Design review of a minibinder against a Streptomyces Tyr recombinase domain-containing protein

The surface this binder covers is largely helical, with a patch of leucines, a cluster of aromatic side chains and adjoining loops, interspersed with charged residues. It belongs to a Tyr recombinase domain-containing protein from Streptomyces, of which the sequence here may be a single domain.

Target: MSQVNALLAHMLFSGRPLAENQIAALWRLDFSLREKTFWKMLYESAARADEVLCLNVEDLYPQDKRGKITAKGGATEWIHWQSGTAQLLPRLIARRTRGPLFLTDRKAPAGTATLDVCEETSRARLFYRRGEEIFEESTRLLANPLARPEDVEDLAG

Starting binder, 65 residues in three helices: MSALEEFLALLEGKNKEAVNKFFLRLHERMRRRREEERRNGPSPASEAEAEEDEAVRELFMALVQ

Modelled complex:
Amino acid sequence: MSQVNALLAHMLFSGRPLAENQIAALWRLDFSLREKTFWKMLYESAARADEVLCLNVEDLYPQDKRGKITAKGGATEWIHWQSGTAQLLPRLIARRTRGPLFLTDRKAPAGTATLDVCEETSRARLFYRRGEEIFEESTRLLANPLARPEDVEDLAG
Amino acid sequence: MSALEEFLALLEGKNKEAVNKFFLRLHERMRRRREEERRNGPSPASEAEAEEDEAVRELFMALVQ
């Protein structure tokens, strides 16, 4: 709370007074454990979002605050984070031992690649597509430039 | 529209998916700017925009707590 108040004071000093409804909206933000961990990891590592989403549980070295990914072409790359992510990771992983670190809330559609499915939960790797295409794709498809949309089952709401 | 104005408008709309997309775009824009500065040296042309991007990201991170 004090950190948020300090940041708001900084923004007001920059000549940007906030209306009461905007301040109230800031306090109503609610982030899930997955969201908190994802955003903290992006911030702390400065990695690309698609790199963070490629992490697997079995490739994490939590005591060293780093995780291994295999880059295009087979090279090993490392994602390094800091204490903010490290504090949340055990809760995010829970009892899982392998599979994508960041999972969707729903079971994987038929045809999802085995490497993109958590065997323990049947949930798929979380993907984000860049730009406006995410809003043009319904919740019926995972937004991923590497995914094939054929055979993806509709996610009934 | 500045980054701050866009962020605040999205908050008032209560569209969390749009807020998430906004921060993915903001994050990537800041990464590309830093990479460009590494290759081509600092550019004062967008200094005010870069400063506002940093402030908005810091506000978001404080809220993520």

Every structure and effect on binding below is a computed estimate, presumably reasonable but never measured. Each candidate is made from and compared with the baseline, the best design so far, which is initially the starting binder.

The first candidate combines L8F in helix 1 with E58S and M61Q in helix 3. Binder Leu8 touches target Leu18, Glu58 hydrogen-bonds to target Tyr43, and Met61 lies against target Trp39, Lys40 and Tyr43. Predicted binding is greatly reduced. Phe8 adds target Gln22 and Leu26, and Gln61 makes hydrogen bonds involving the backbone, but Ser58 only grazes Tyr43. Thinner coverage around that tyrosine may be responsible, though the substitutions cannot be separated.

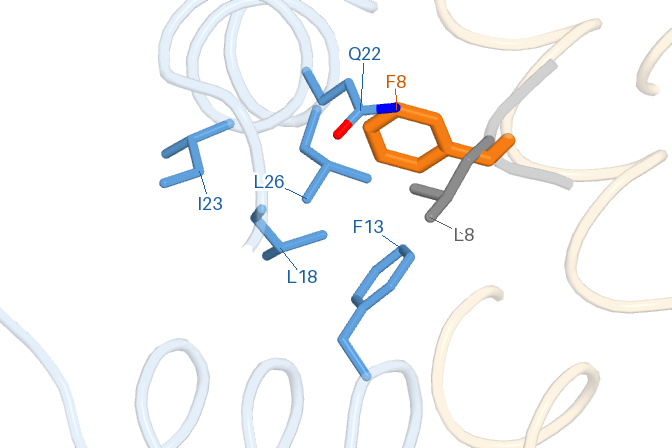
L8F beside target Leu18, Gln22 and Leu26, with the old side chain gray, the new one orange and target residues blue. Throughout, dashed lines are the polar contacts of just the one model drawn; the text counts only contacts that most of the models share.

H27Y replaces a helix 2 histidine that touches target Leu42 and Ala46 and hydrogen-bonds to the backbone of Ala47. The predicted effect is strongly negative. Tyrosine keeps these partners and adds a bond to the Leu42 backbone, but the binder shifts and its Glu58 leaves target Tyr43. The larger ring probably fits only at a cost elsewhere.

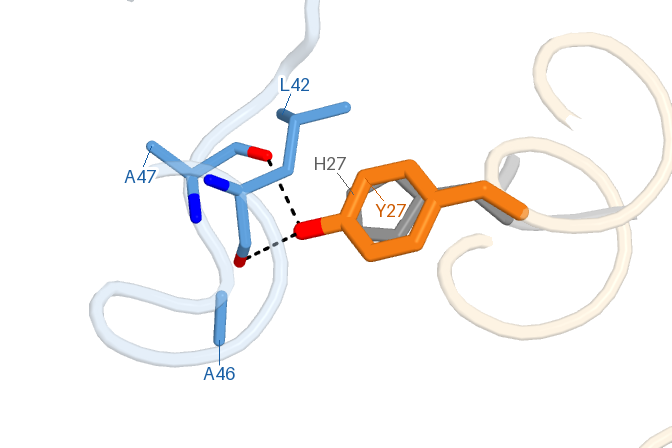
H27Y with target Leu42, Ala46 and Ala47.

L4A, E12D and V64Y come together. In helix 1, Leu4 touches target Arg16 and Glu12 hydrogen-bonds to target Gln22, while Val64 in helix 3 sits among target Phe31, Lys36 and Trp39. The combination is predicted to be very harmful. No reliable bound arrangement emerges, so crowding by the tyrosine is only a guess at the cause.

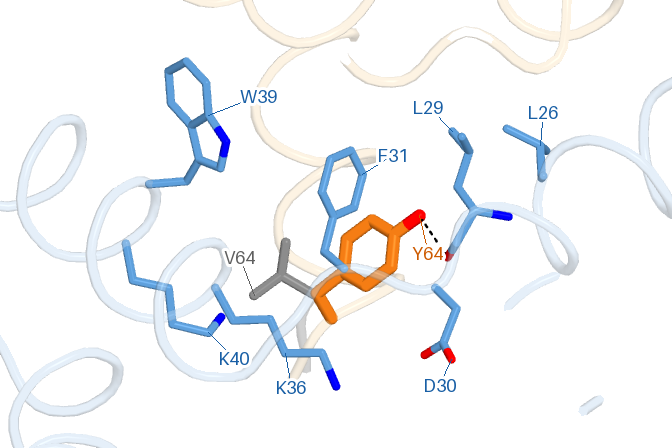
V64Y with target Phe31, Lys36, Trp39 and Lys40.

N20M puts methionine in helix 2 where asparagine touches target Trp39. Predicted binding is essentially unchanged, and the substitution is not kept. Methionine also reaches target Phe31, Glu35, Ile134 and Phe135, so broader contact alone does not ensure a gain.

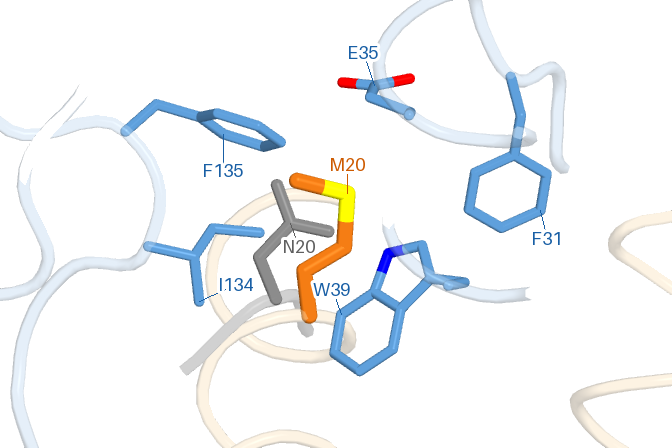
N20M with target Phe31, Glu35, Trp39, Ile134 and Phe135.

V64W enlarges the binder valine lodged against target Phe31, Lys36 and Trp39. This candidate is predicted to bind much more weakly. Tryptophan adds target Lys40, but the binder moves and its Glu58 loses target Tyr43. The site seems to lack room for so bulky a ring.

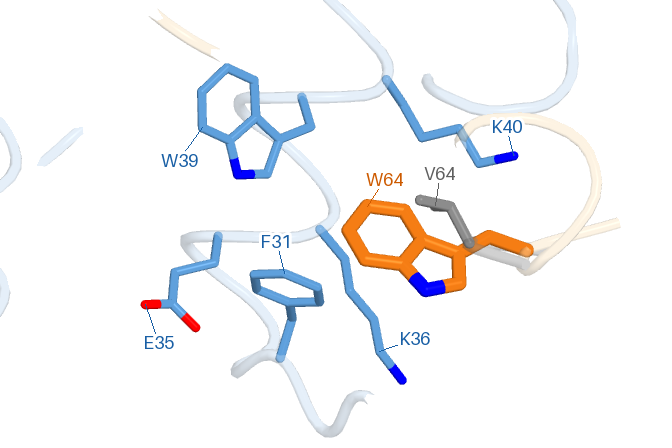
V64W with target Phe31, Lys36, Trp39 and Lys40.

M61F exchanges the binder methionine spanning target Trp39, Lys40 and Tyr43 for phenylalanine. Predicted binding is sharply reduced. The ring touches only Tyr43, and the binder settles differently. A flexible chain probably follows this surface better than a rigid ring can.

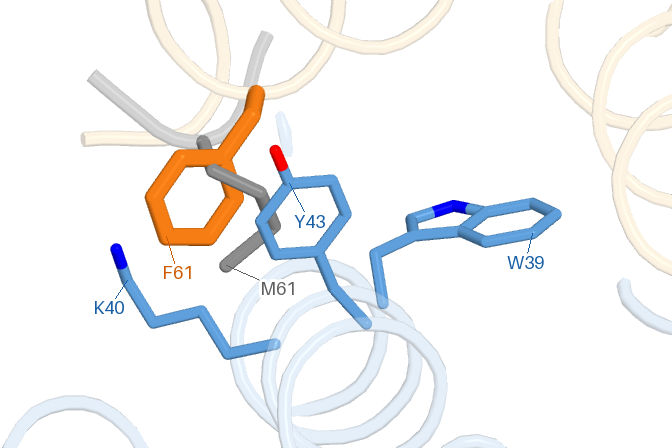
M61F with target Trp39, Lys40 and Tyr43.

E12A trims the helix 1 glutamate that hydrogen-bonds to target Gln22. It is predicted to be helpful and enters the baseline. Alanine has no lasting target contact, and the binder shifts. The contacts do not explain the gain, although an exposed hydrogen bond is often worth little and alanine suits a helix.

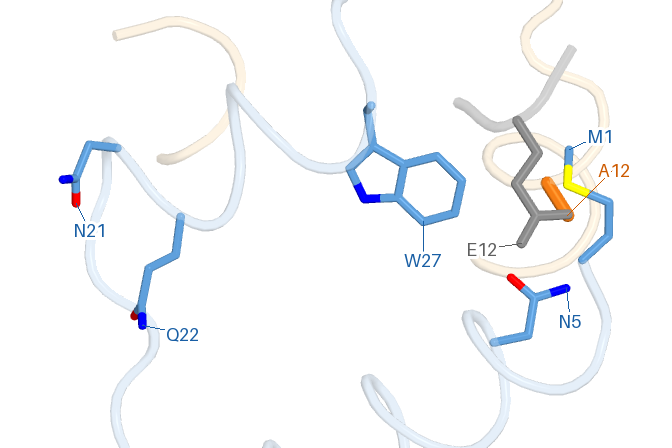
E12A with target Asn21, Gln22 and Trp27.

L8N makes binder Leu8, which has no consistent target partner in this baseline, polar. The predicted effect is negative. The new residue meets target Gln22 and hydrogen-bonds to it through backbone, with the binder displaced. Asparagine may support helix 1 less well than leucine does.

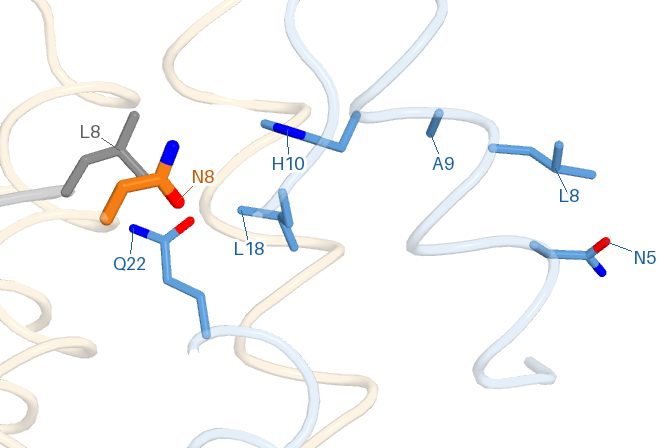
Binder L8N with target Leu18 and Gln22.

L24Y alters a helix 2 leucine resting against target Phe38, Trp39 and Phe135. The candidate is predicted to bind more weakly. Tyrosine keeps Trp39, reaches target Ala49 and hydrogen-bonds to target Tyr128, but leaves the phenylalanines, and binder Val64 slips off Trp39. The new bond apparently fails to repay the disturbed hydrophobic fit.

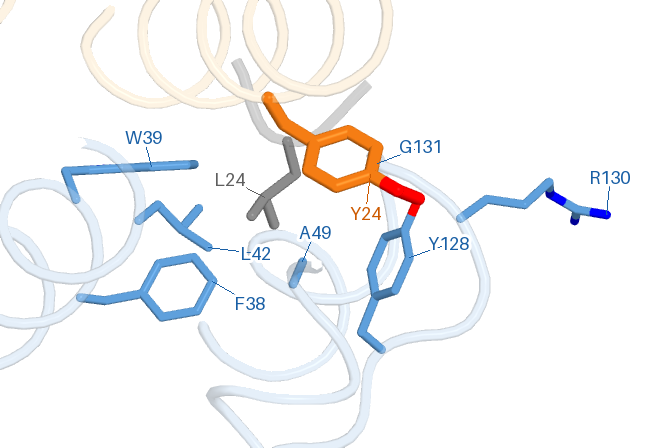
L24Y with target Phe38, Trp39, Ala49 and Tyr128.

N20L replaces the binder asparagine beside target Trp39 with leucine. Predicted binding is reduced. Leucine adds target Phe31, but the binder shifts and its Glu58 no longer lies against target Tyr43. That rearrangement may cost more than the added hydrophobic contact returns.

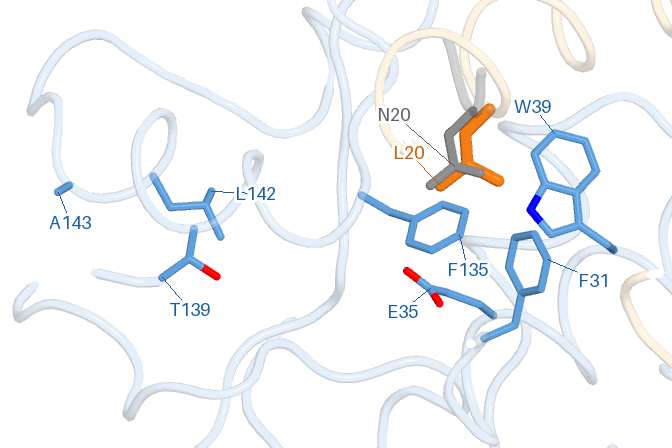
N20L with target Phe31, Glu35 and Trp39.

N20Q lengthens the same asparagine, next to target Trp39, by one carbon. This candidate is predicted to bind more tightly and becomes the baseline. Glutamine touches target Phe31 and Trp39 and hydrogen-bonds to Glu35 and Trp39. The extra reach likely brings the amide to its partners without moving the binder.

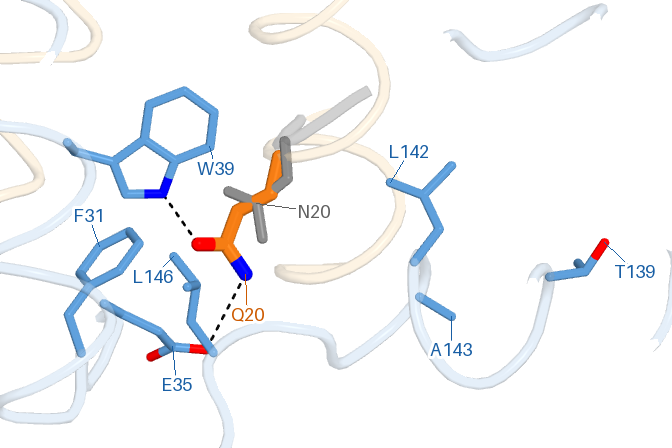
N20Q with target Phe31, Glu35 and Trp39.

L63I changes a helix 3 leucine that currently touches target Trp27. It is predicted to be harmless, with no clear gain, and is not retained. Isoleucine meets target Leu26 and Leu29 instead, plausibly an even trade of hydrophobic contacts.

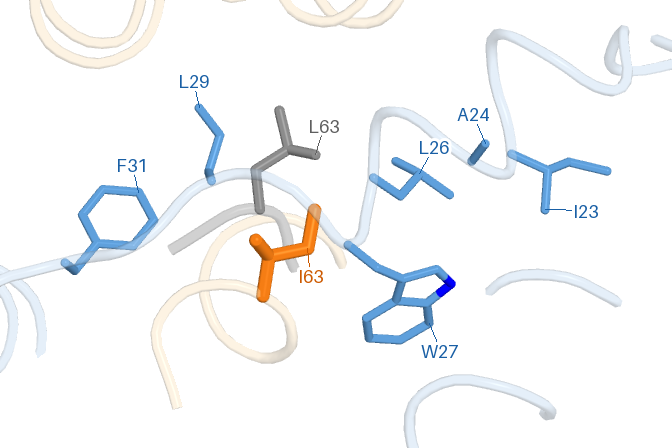
L63I with target Leu26, Trp27 and Leu29.

K16Y and E17Y in helix 2 accompany Q65S at the binder's C terminus. Lys16 forms a salt bridge with target Glu35, bonds to the Asp30 backbone and touches Leu29 and Phe31. Glu17 touches target Ala143, and Gln65 hydrogen-bonds to target Lys40. Together the substitutions are predicted to be harmful. Tyr16 keeps Leu29 and bonds to the target Arg28 backbone, Tyr17 finds no stable partner, and Ser65 merely brushes target Lys36 and Lys40. The lost salt bridge is one possible cause among several.

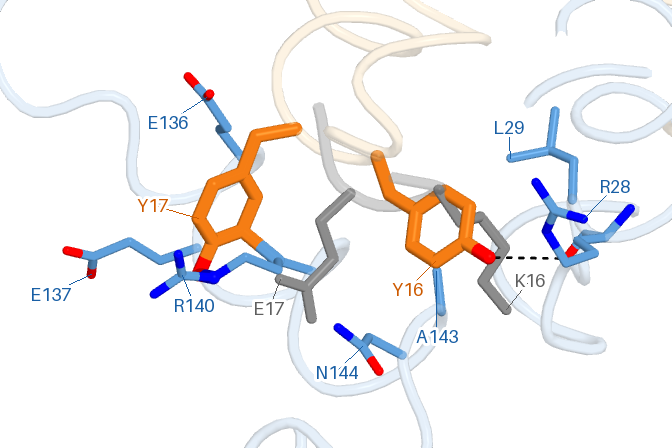
K16Y and E17Y with target Arg28, Leu29 and Ala143.

N15D, in the binder's first loop, joins K21R and F23M in helix 2. Of the old residues only Phe23 consistently touches the target, at Trp39. Predicted binding is improved, and all three substitutions are carried forward. Met23 stays against Trp39, while Asp15 and Arg21 have no regular target partners. The contacts leave the gain unexplained, and no one substitution can claim it.

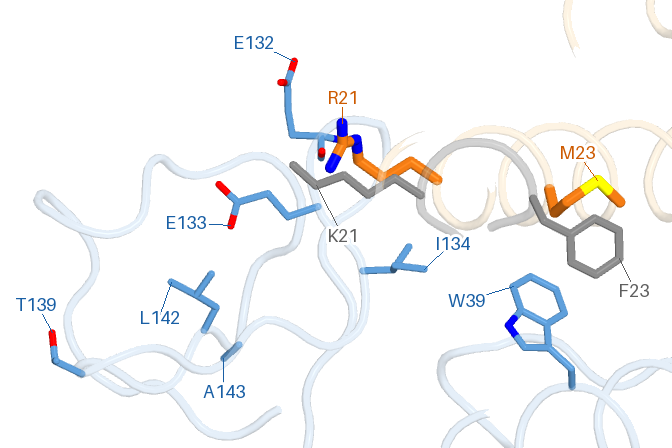
K21R and F23M with target Trp39, Glu132 and Ile134.

L11N, E58I and F60R affect helices 1 and 3. Leu11 covers target Leu26 and Leu29, Glu58 bonds to target Tyr43, and Phe60 lies against target Phe31 and Trp39. The predicted effect is severely negative, and the binder cannot be placed with confidence. Putting polar groups on hydrophobic patches while removing a hydrogen bond probably undermines several parts of the interface at once.

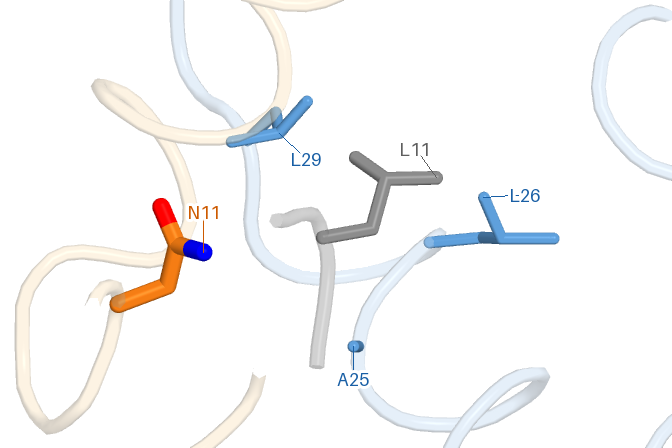
L11N laid onto the earlier design's pose, with target Ala25, Leu26 and Leu29.

Q20I, F60W and M61Q surround target Trp39, which all three old residues touch. Binder Gln20 also bonds to target Glu35, Phe60 meets target Phe31, and Met61 reaches target Lys40 and Tyr43. Predicted binding is about the same, so the baseline stands. Ile20 retains only Trp39, without hydrogen bonds, Trp60 keeps its aromatic partners, and Gln61 leaves Trp39. The larger ring may offset the losses, and the Gln20 bonds appear dispensable in this combination.

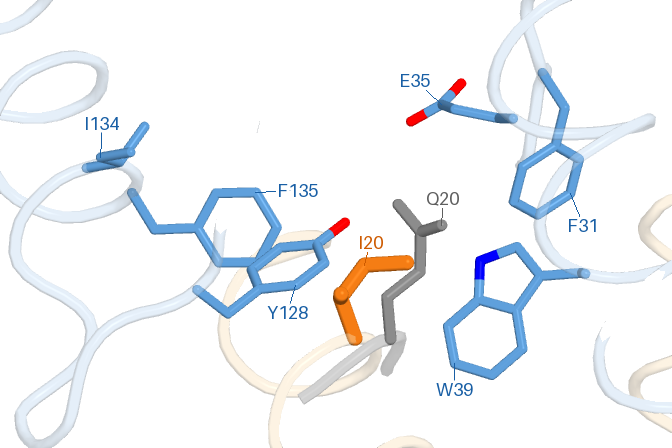
Q20I with target Phe31, Glu35 and Trp39.

E5L replaces a helix 1 glutamate that forms a salt bridge with target Arg16. The predicted effect is neutral, and Glu5 stays. Leucine meets the target's Leu8, and the shifted binder brings its Leu59 and Leu63 against target Ile23. New hydrophobic contact may balance the missing charge pair.

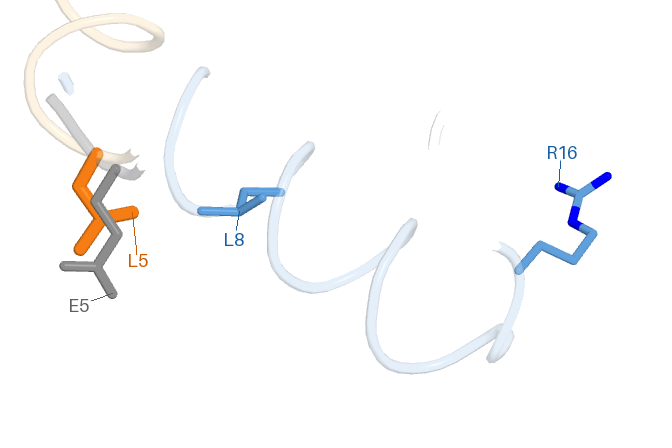
E5L with target Leu8 and Arg16.

L24I and R32I in helix 2 come with R57Q in helix 3. Leu24 now touches target Phe38, Trp39 and Tyr128, Arg32 sits near the similarly charged target Arg130, and Arg57 rests on target Tyr43. Predicted binding is effectively unchanged, and none is adopted. Ile24 adds target Ile134, Ile32 has no persistent contact, and Gln57 keeps Tyr43. Preserved packing probably explains the tolerance, while removing the charge repulsion brings no evident benefit in this combination.

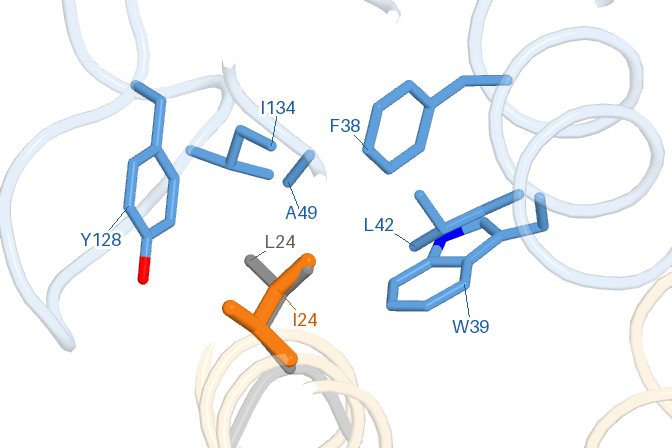
L24I with target Phe38, Trp39, Tyr128 and Ile134.

The best design carries E12A, N15D, N20Q, K21R and F23M. It is predicted to bind far more tightly than the starting binder, with a confidently modelled interface.

Final binder: MSALEEFLALLAGKDKEAVQRFMLRLHERMRRRREEERRNGPSPASEAEAEEDEAVRELFMALVQ

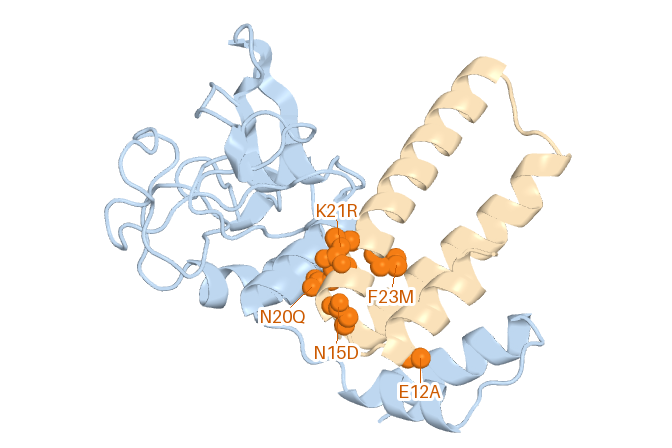
The final complex, with the target pale blue, the binder pale orange and side chains that differ from the start as orange spheres.

The predictions favor a binder that surrounds target Trp39 and neighboring Phe31 and Phe38 with well-fitted hydrophobic side chains: Met23, an aliphatic residue at 24, an aromatic at 60, flexible Met61 and small Val64. Glutamine is the best single substitution tried at binder position 20, where it reaches target Glu35 and Trp39. Binder Leu11 and an aliphatic residue at 63 cover the patch around target Leu26, while alanine is preferred to glutamate at binder position 12.

Around this core, the favored design pairs binder Lys16 with target Glu35, binder His27 and Arg31 with the target backbone at Ala47 and Ala46, and binder Glu58 with target Tyr43, a contact that fades in several candidates predicted to bind more weakly. The predictions argue against bulkier aromatics at binder positions 24, 27, 61 and 64, against asparagine at 8 and, less specifically, against polar residues at 11 and 60 combined with loss of Glu58. They favor an added contact only when the rest of the interface can accommodate it.